Sequence changes in a minibinder against a Chloroflexota lipoyl-binding domain-containing protein

The target is a lipoyl-binding domain-containing protein from Chloroflexota.

Target sequence: MRVPKGYWYAGFDTWAKVEGEEALVGVTDYYQTHLGDIAYVTPVEATVLEQGDVLATIESVKAAVDITIPISGEVVAFNKALDDHPELISQDPYGEGWIARLRLTDWEGDQLMLLSPEAYFELMQDKVSTQPERA

Starting binder sequence: SREAYREAILRYAREVLERLAPYDPGDPRLQRRLRLLRRELEYMGGPAFPAALREEFARAYAEFAAEQ

The predicted pose of the binder on its target:
């Protein structure tokens, strides 16, 4: 389970990489390991989103799941590479598997809800430890 | 362990509530964030939402409601 520095994390297992007034967002490595094979990604039509809104739906062999945006913003772009290569979300969740680029609208307020890489890693280590060790 | 994870979720929730507590209870953005935190905790904890966490969240929510 990888939790790179330089990103912010939400408890919904999404990340934001903030660069100035813009950010990229996507799903964490932990989250993608539970998706299975991804068939396609369907972005929402709304262009102004608030922290906690649905950003997109990922359709996998297991299910269709909604992805919760970790920060508020105006969508500047959805990652067009995912139209033909949705597997990038699983193969490179923090790099080429980014889902959307946003212009930030409430970064100072959104930060109050977010986890540092260290805090997210520690929380997720405890979550993983809930699995049976002797099975 | 499940106990360690439950304690970690509670610690996270308490930290967020403390960061939100100084903000104006009449601000609809605060209300939205409190609802979001509840959703997040339900996602993180699954079906077994700890009673202590519910009490702490309810207390912060009640303080907000009392100041309106």

All structures and all shifts in binding described here are computed predictions, and none has been checked by experiment.

1. The first mutant combines p.Arg6His and p.Glu56Asp, and predicted binding is essentially unchanged. These positions, in binder helices 1 and 3, make no lasting target contact with either side chain. Binder Arg2 loses its packing against target Thr130 at no evident cost. The starting design remains the template, the best design so far.

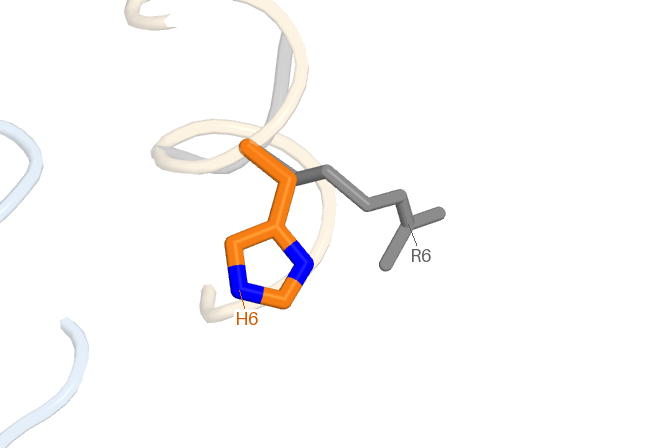
Position of p.Arg6His, with no target residue near enough to draw; close-ups show old side chains in gray, new ones in orange and target residues in blue. These views use one predicted model apiece and draw its polar contacts as dashes; the text follows the consensus of the predictions, so the two can differ.

2. Together, p.Arg33Tyr and p.Met44Tyr, both in helix 2, are predicted to diminish binding sharply, and no reliable complex emerges. In the template, Arg33 forms salt bridges with target Asp106 and Asp110 and hydrogen bonds with Gln51 and the Gly109 backbone, while Met44 rests against target Gly11 and Leu123. Tyrosine cannot supply the positive charge at 33 and may be too bulky at 44.

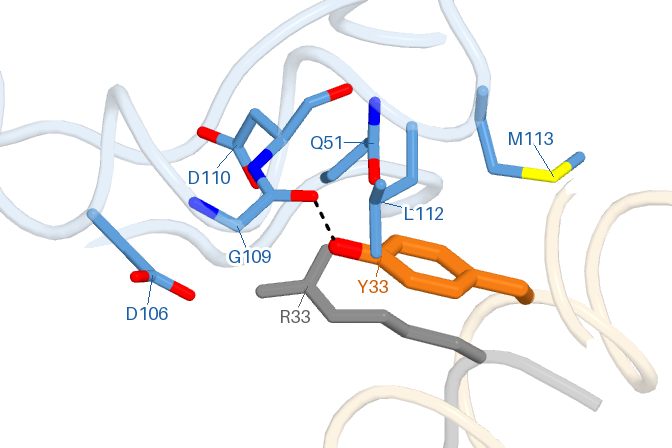
The p.Arg33Tyr change beside target Gln51, Asp106, Gly109 and Asp110.

3. With p.Arg2Pro and p.Phe49His, the mutant draws level with the template in the prediction and is not kept. Proline only grazes target Thr130, against which Arg2 packed, so that contact again seems dispensable. Binder loop position 49 has no persistent contact before or after.

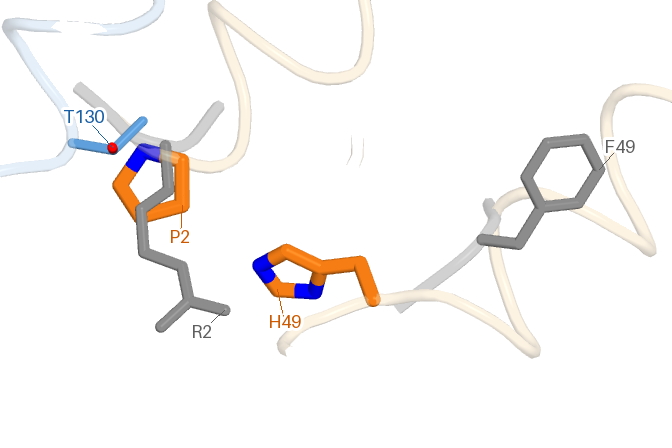
The p.Arg2Pro and p.Phe49His changes, with target Thr130.

4. The pair p.Leu20Gly and p.Arg33Phe comes out far behind in the prediction, without a dependable binding mode. Glycine removes the helix 1 side chain that covered target Leu112, and phenylalanine offers neither charge nor hydrogen bonds to the acidic patch around target Asp110. Either loss could be responsible.

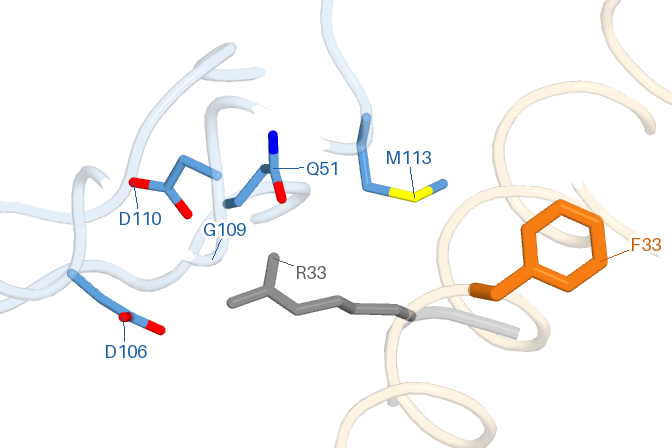
The p.Arg33Phe change near target Gln51, Asp106 and Asp110.

5. Combining p.Tyr12His, p.Glu15Ala, p.Pro25Leu and p.Arg33Lys is predicted to boost binding, and this mutant becomes the template. Lys33 gives up target Asp106 but retains the Asp110 salt bridge and the Gln51 hydrogen bond, and adds packing on Met113. In helix 1, His12 still lies against target Leu115, though without tyrosine's hydrogen bond to the Met113 backbone. Binder positions 15 and 25 make no stable contacts, while Ala8 newly meets target Asp126. No single change can be credited, but lysine appears an adequate substitute for arginine.

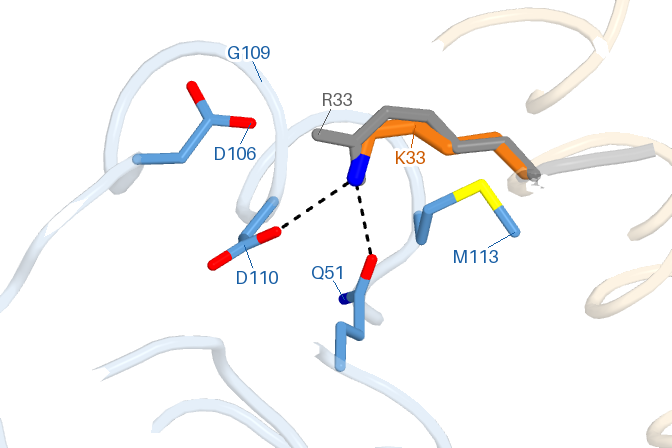
The p.Arg33Lys change among target Gln51, Asp106, Asp110 and Met113.

6. The mutant carrying p.Tyr5Asp and p.Leu37Phe falls behind in the prediction. Tyr5, in helix 1, spreads its ring over Leu123, Asp126, Lys127 and Thr130 of a target helix. Aspartate forfeits this packing and brings a negative charge close to Asp126, which probably outweighs the closer contact of binder Phe37 with target Met113. Binder Ser1 also loses its backbone hydrogen bond to target Ser129.

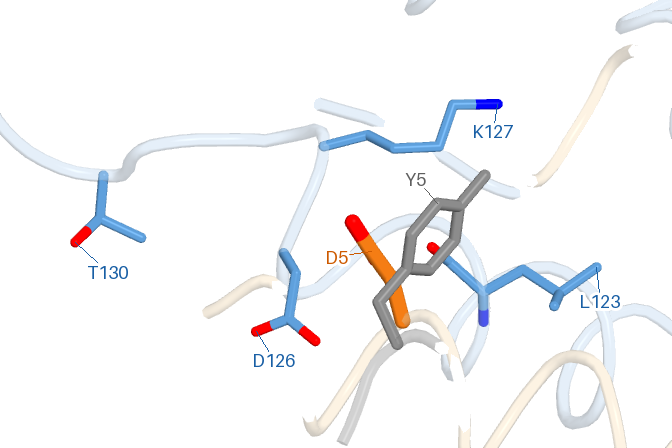
The p.Tyr5Asp change with target Leu123, Asp126, Lys127 and Thr130.

7. Predicted binding diminishes steeply with p.Leu20Gln, p.Lys33Glu and p.Met44Ile, and the complex cannot be modelled with confidence. Glutamate would face target Asp110 with a like charge, a plausible cause. However, the mutant also puts a polar group where Leu20 met target Leu112, and a branched side chain where Met44 met target Gly11.

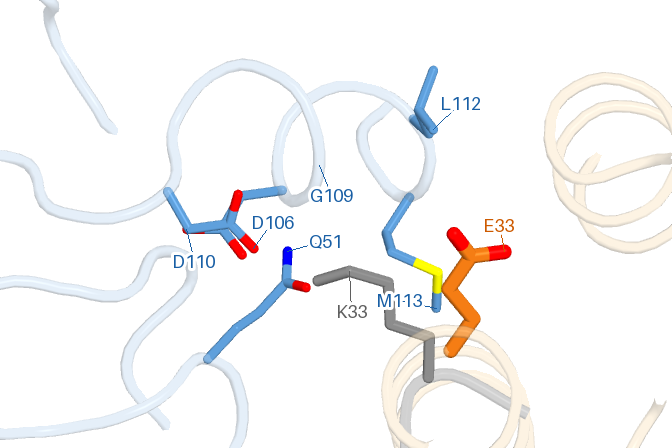
The p.Lys33Glu variant laid onto the earlier design's pose, near target Gln51, Asp106 and Asp110.

8. The changes p.Arg2Gly, p.Ala4Phe, p.Arg19Leu and p.Arg32Met together come out behind in the prediction. Leu19, in helix 1, still packs on target Leu112 but cannot reproduce arginine's hydrogen bonds to the backbone of Leu112 and Leu114. Met32, in helix 2, loses the salt bridge to target Glu50. These polar losses seem the likeliest explanation, since Gly2 gives up an apparently dispensable contact and position 4 only brushes target Asp126 in either form.

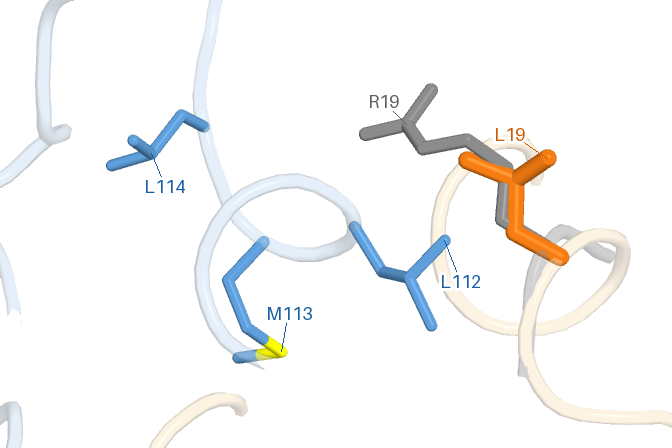
The p.Arg19Leu change beside target Leu112, Met113 and Leu114.

9. A mutant with p.Arg2His, p.Arg32Pro, p.Lys33Ala and p.Leu36Ile trails far behind in the prediction and has no credible placement on the target. It removes the charges that paired with target Glu50 and Asp110, and proline is likely to distort helix 2. Isoleucine may also fit poorly where Leu36 nestled among target Phe12, Gln51, Gly52 and Met113.

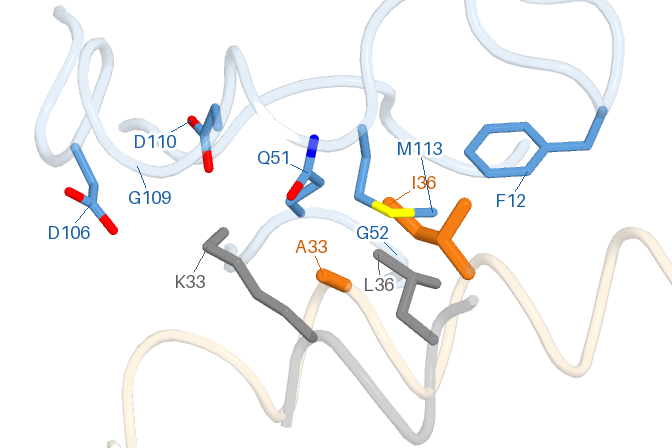
The p.Leu36Ile and p.Lys33Ala changes, with target Phe12, Gln51, Gly52, Asp110 and Met113.

10. Introducing p.Ile9Val, p.Pro22Arg and p.Glu67Arg leaves predicted binding much as it was, so the template stands. Arg22 reaches from a binder loop, where proline made no regular contact, to form a salt bridge with target Glu108 and pack on Leu112. Val9 loses a marginal contact with target Leu123, and position 67 stays uninvolved. An added salt bridge need not bring a net gain, perhaps because water competes for exposed charges.

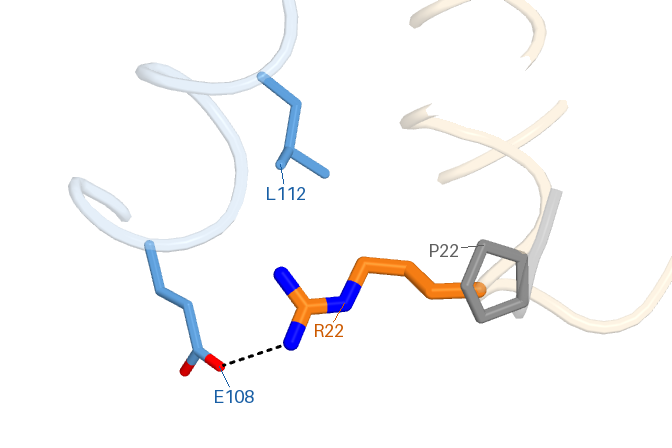
The p.Pro22Arg change with target Glu108 and Leu112.

11. Two enlargements in helix 1, p.Ala8Val and p.His12Trp, are predicted to diminish binding. Val8 adds target Leu123 to its contact with Asp126, and Trp12 packs on Leu115 as histidine did. Binder Arg19, however, loses its hydrogen bond to the target Leu114 backbone. The extra bulk may shift the helix, although the contacts do not settle this.

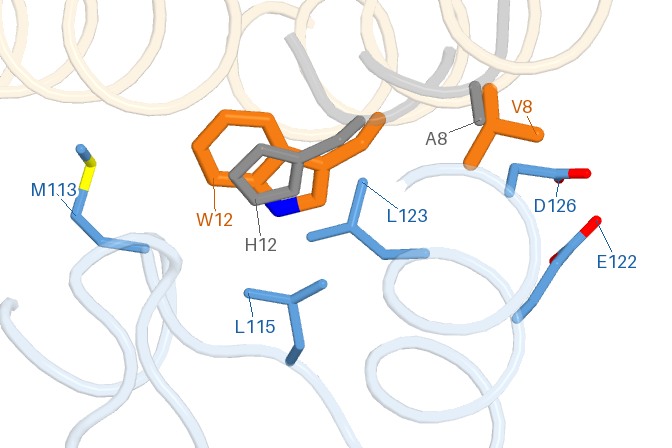
The p.Ala8Val and p.His12Trp changes near target Leu115, Leu123 and Asp126.

12. With p.Arg19Leu, p.Arg32Gly and p.Glu40Met, the prediction shows a large drop in binding and no trustworthy complex. As in mutant 8, the polar groups at 19 and 32 are gone. In addition, methionine cannot replace the hydrogen bond from Glu40, in helix 2, to the backbone of target Gly11. That loss, or glycine loosening the helix, may explain the steeper decline.

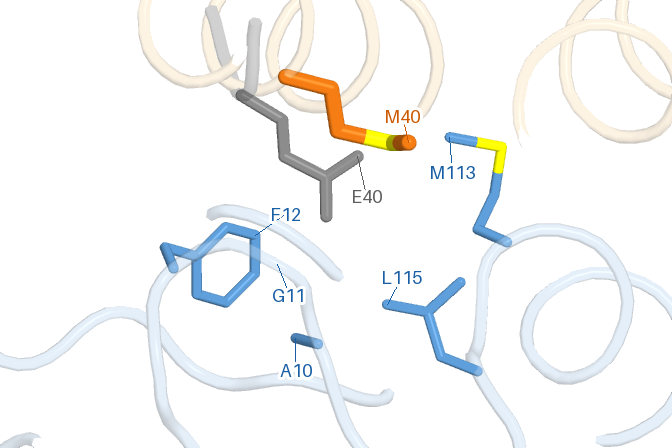
The p.Glu40Met change beside target Ala10, Gly11 and Phe12.

13. The combination of p.Arg2Tyr, p.Lys33Gln and p.Tyr43Arg finishes far behind in the prediction, with its binding mode unresolved. Glutamine can donate hydrogen bonds but has no charge to pair with target Asp110. Arginine removes the Tyr43 ring of helix 2, which covered target Gly11, Phe12 and Asp13 and hydrogen-bonded to Asp13. Both probably matter more than the change at position 2.

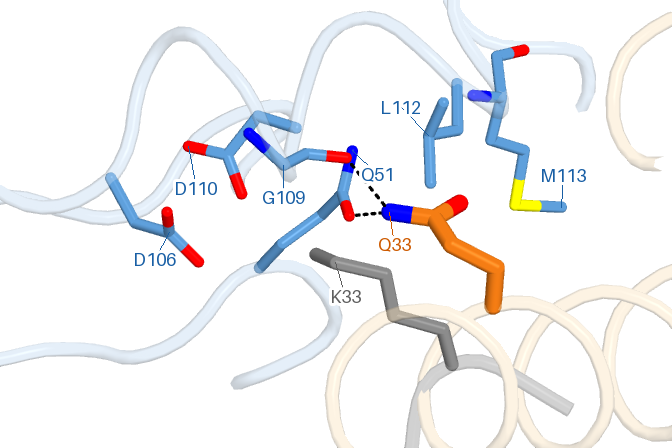
The p.Lys33Gln change near target Gln51, Asp106 and Asp110.

14. The neighboring changes p.Phe49Gln and p.Pro50Asp come out ahead in the prediction and are carried into the template. Neither position, at the junction of a loop and helix 3, holds a target contact before or after. Binder Arg39 gains packing on target Phe12, but the contacts offer little further explanation. Polar residues may simply suit this part of the binder's fold.

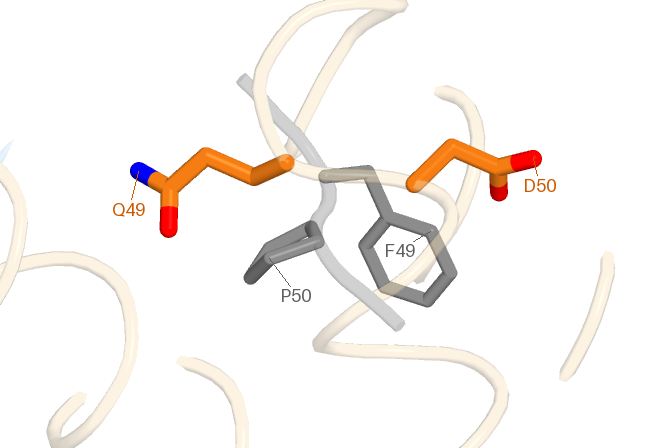
The p.Phe49Gln and p.Pro50Asp changes, with no target residue near enough to draw.

15. The set p.Tyr5Ala, p.Arg19Ser and p.Leu37Met is predicted to diminish binding greatly. Of tyrosine's partners on the target helix, Ala5 retains only Asp126. Ser19 keeps the hydrogen bond to the target Leu112 backbone but not that to Leu114. Closer packing of Met37 on target Met113 and a new salt bridge from binder Arg11 to target Glu122 do not compensate. Alongside mutant 6, this suggests that the ring at position 5 is important in itself.

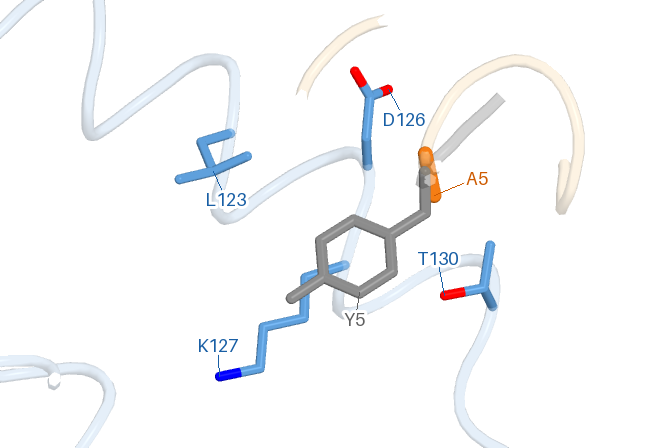
The p.Tyr5Ala change with target Leu123, Asp126, Lys127 and Thr130.

16. A boost in binding is predicted for p.Ala8Ser, p.Tyr23Ser and p.Leu34Val, and the mutant replaces the template. Ser8 keeps alanine's packing on target Asp126 and adds a hydrogen bond to it with little extra bulk. Ser23 gives up tyrosine's contact with target Leu112, position 34 has no lasting contact in either form, and binder Met44 regains target Leu123. The new hydrogen bond is a plausible contributor, though it is not tested alone.

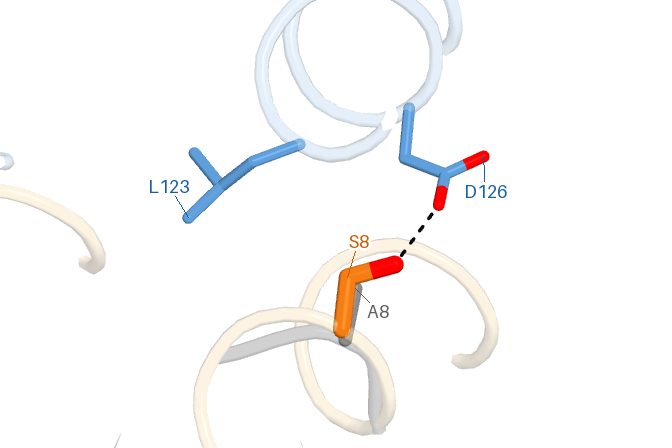
The p.Ala8Ser change beside target Leu123 and Asp126.

Mutant 16, which inherits the changes of mutants 5 and 14, is the best design overall. It comes out far ahead of the starting design in the prediction, and its interface is modelled with confidence.

Final binder sequence: SREAYRESILRHARAVLERLAPSDLGDPRLQRKVRLLRRELEYMGGPAQDAALREEFARAYAEFAAEQ

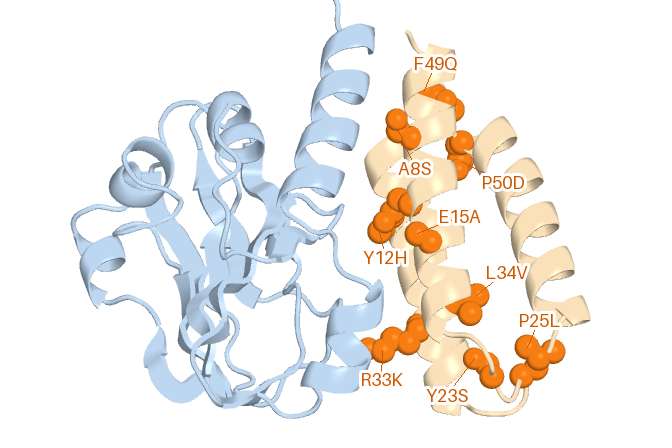
The final complex, with the target in pale blue, the binder in pale orange and side chains that differ from the start as orange spheres.

The predictions favor a binder that engages this target through two helices, although each preference is inferred from changes made in groups. On helix 1, they favor an aromatic ring at 5 against target Leu123 and Lys127, a small hydrogen-bond donor at 8 for Asp126, and a moderately sized ring at 12 against Leu115. Arg19 bonds to the backbone of target Leu112 and Leu114, while hydrophobic Val16 and Leu20 cover Met113 and Leu112.

On helix 2, the most consistent preference is for lysine or arginine at 33, facing target Asp110 and Gln51: every mutant lacking that charge loses a reliable predicted complex. Arg32 pairs with target Glu50, and Leu36 sits between Phe12 and Met113. Arg39 bonds to the target Gly52 backbone, and Glu40, Tyr43 and Met44 cover the stretch from Gly11 to Asp13.

The predictions disfavor acidic residues opposite target Asp110 or Asp126, a small side chain at 5, added bulk at 8 and 12 together, loss of the polar groups at 19, 32 and 40, and proline or glycine within the binding helices' contact region. Binder positions 2, 23 and 49 appear more tolerant of change.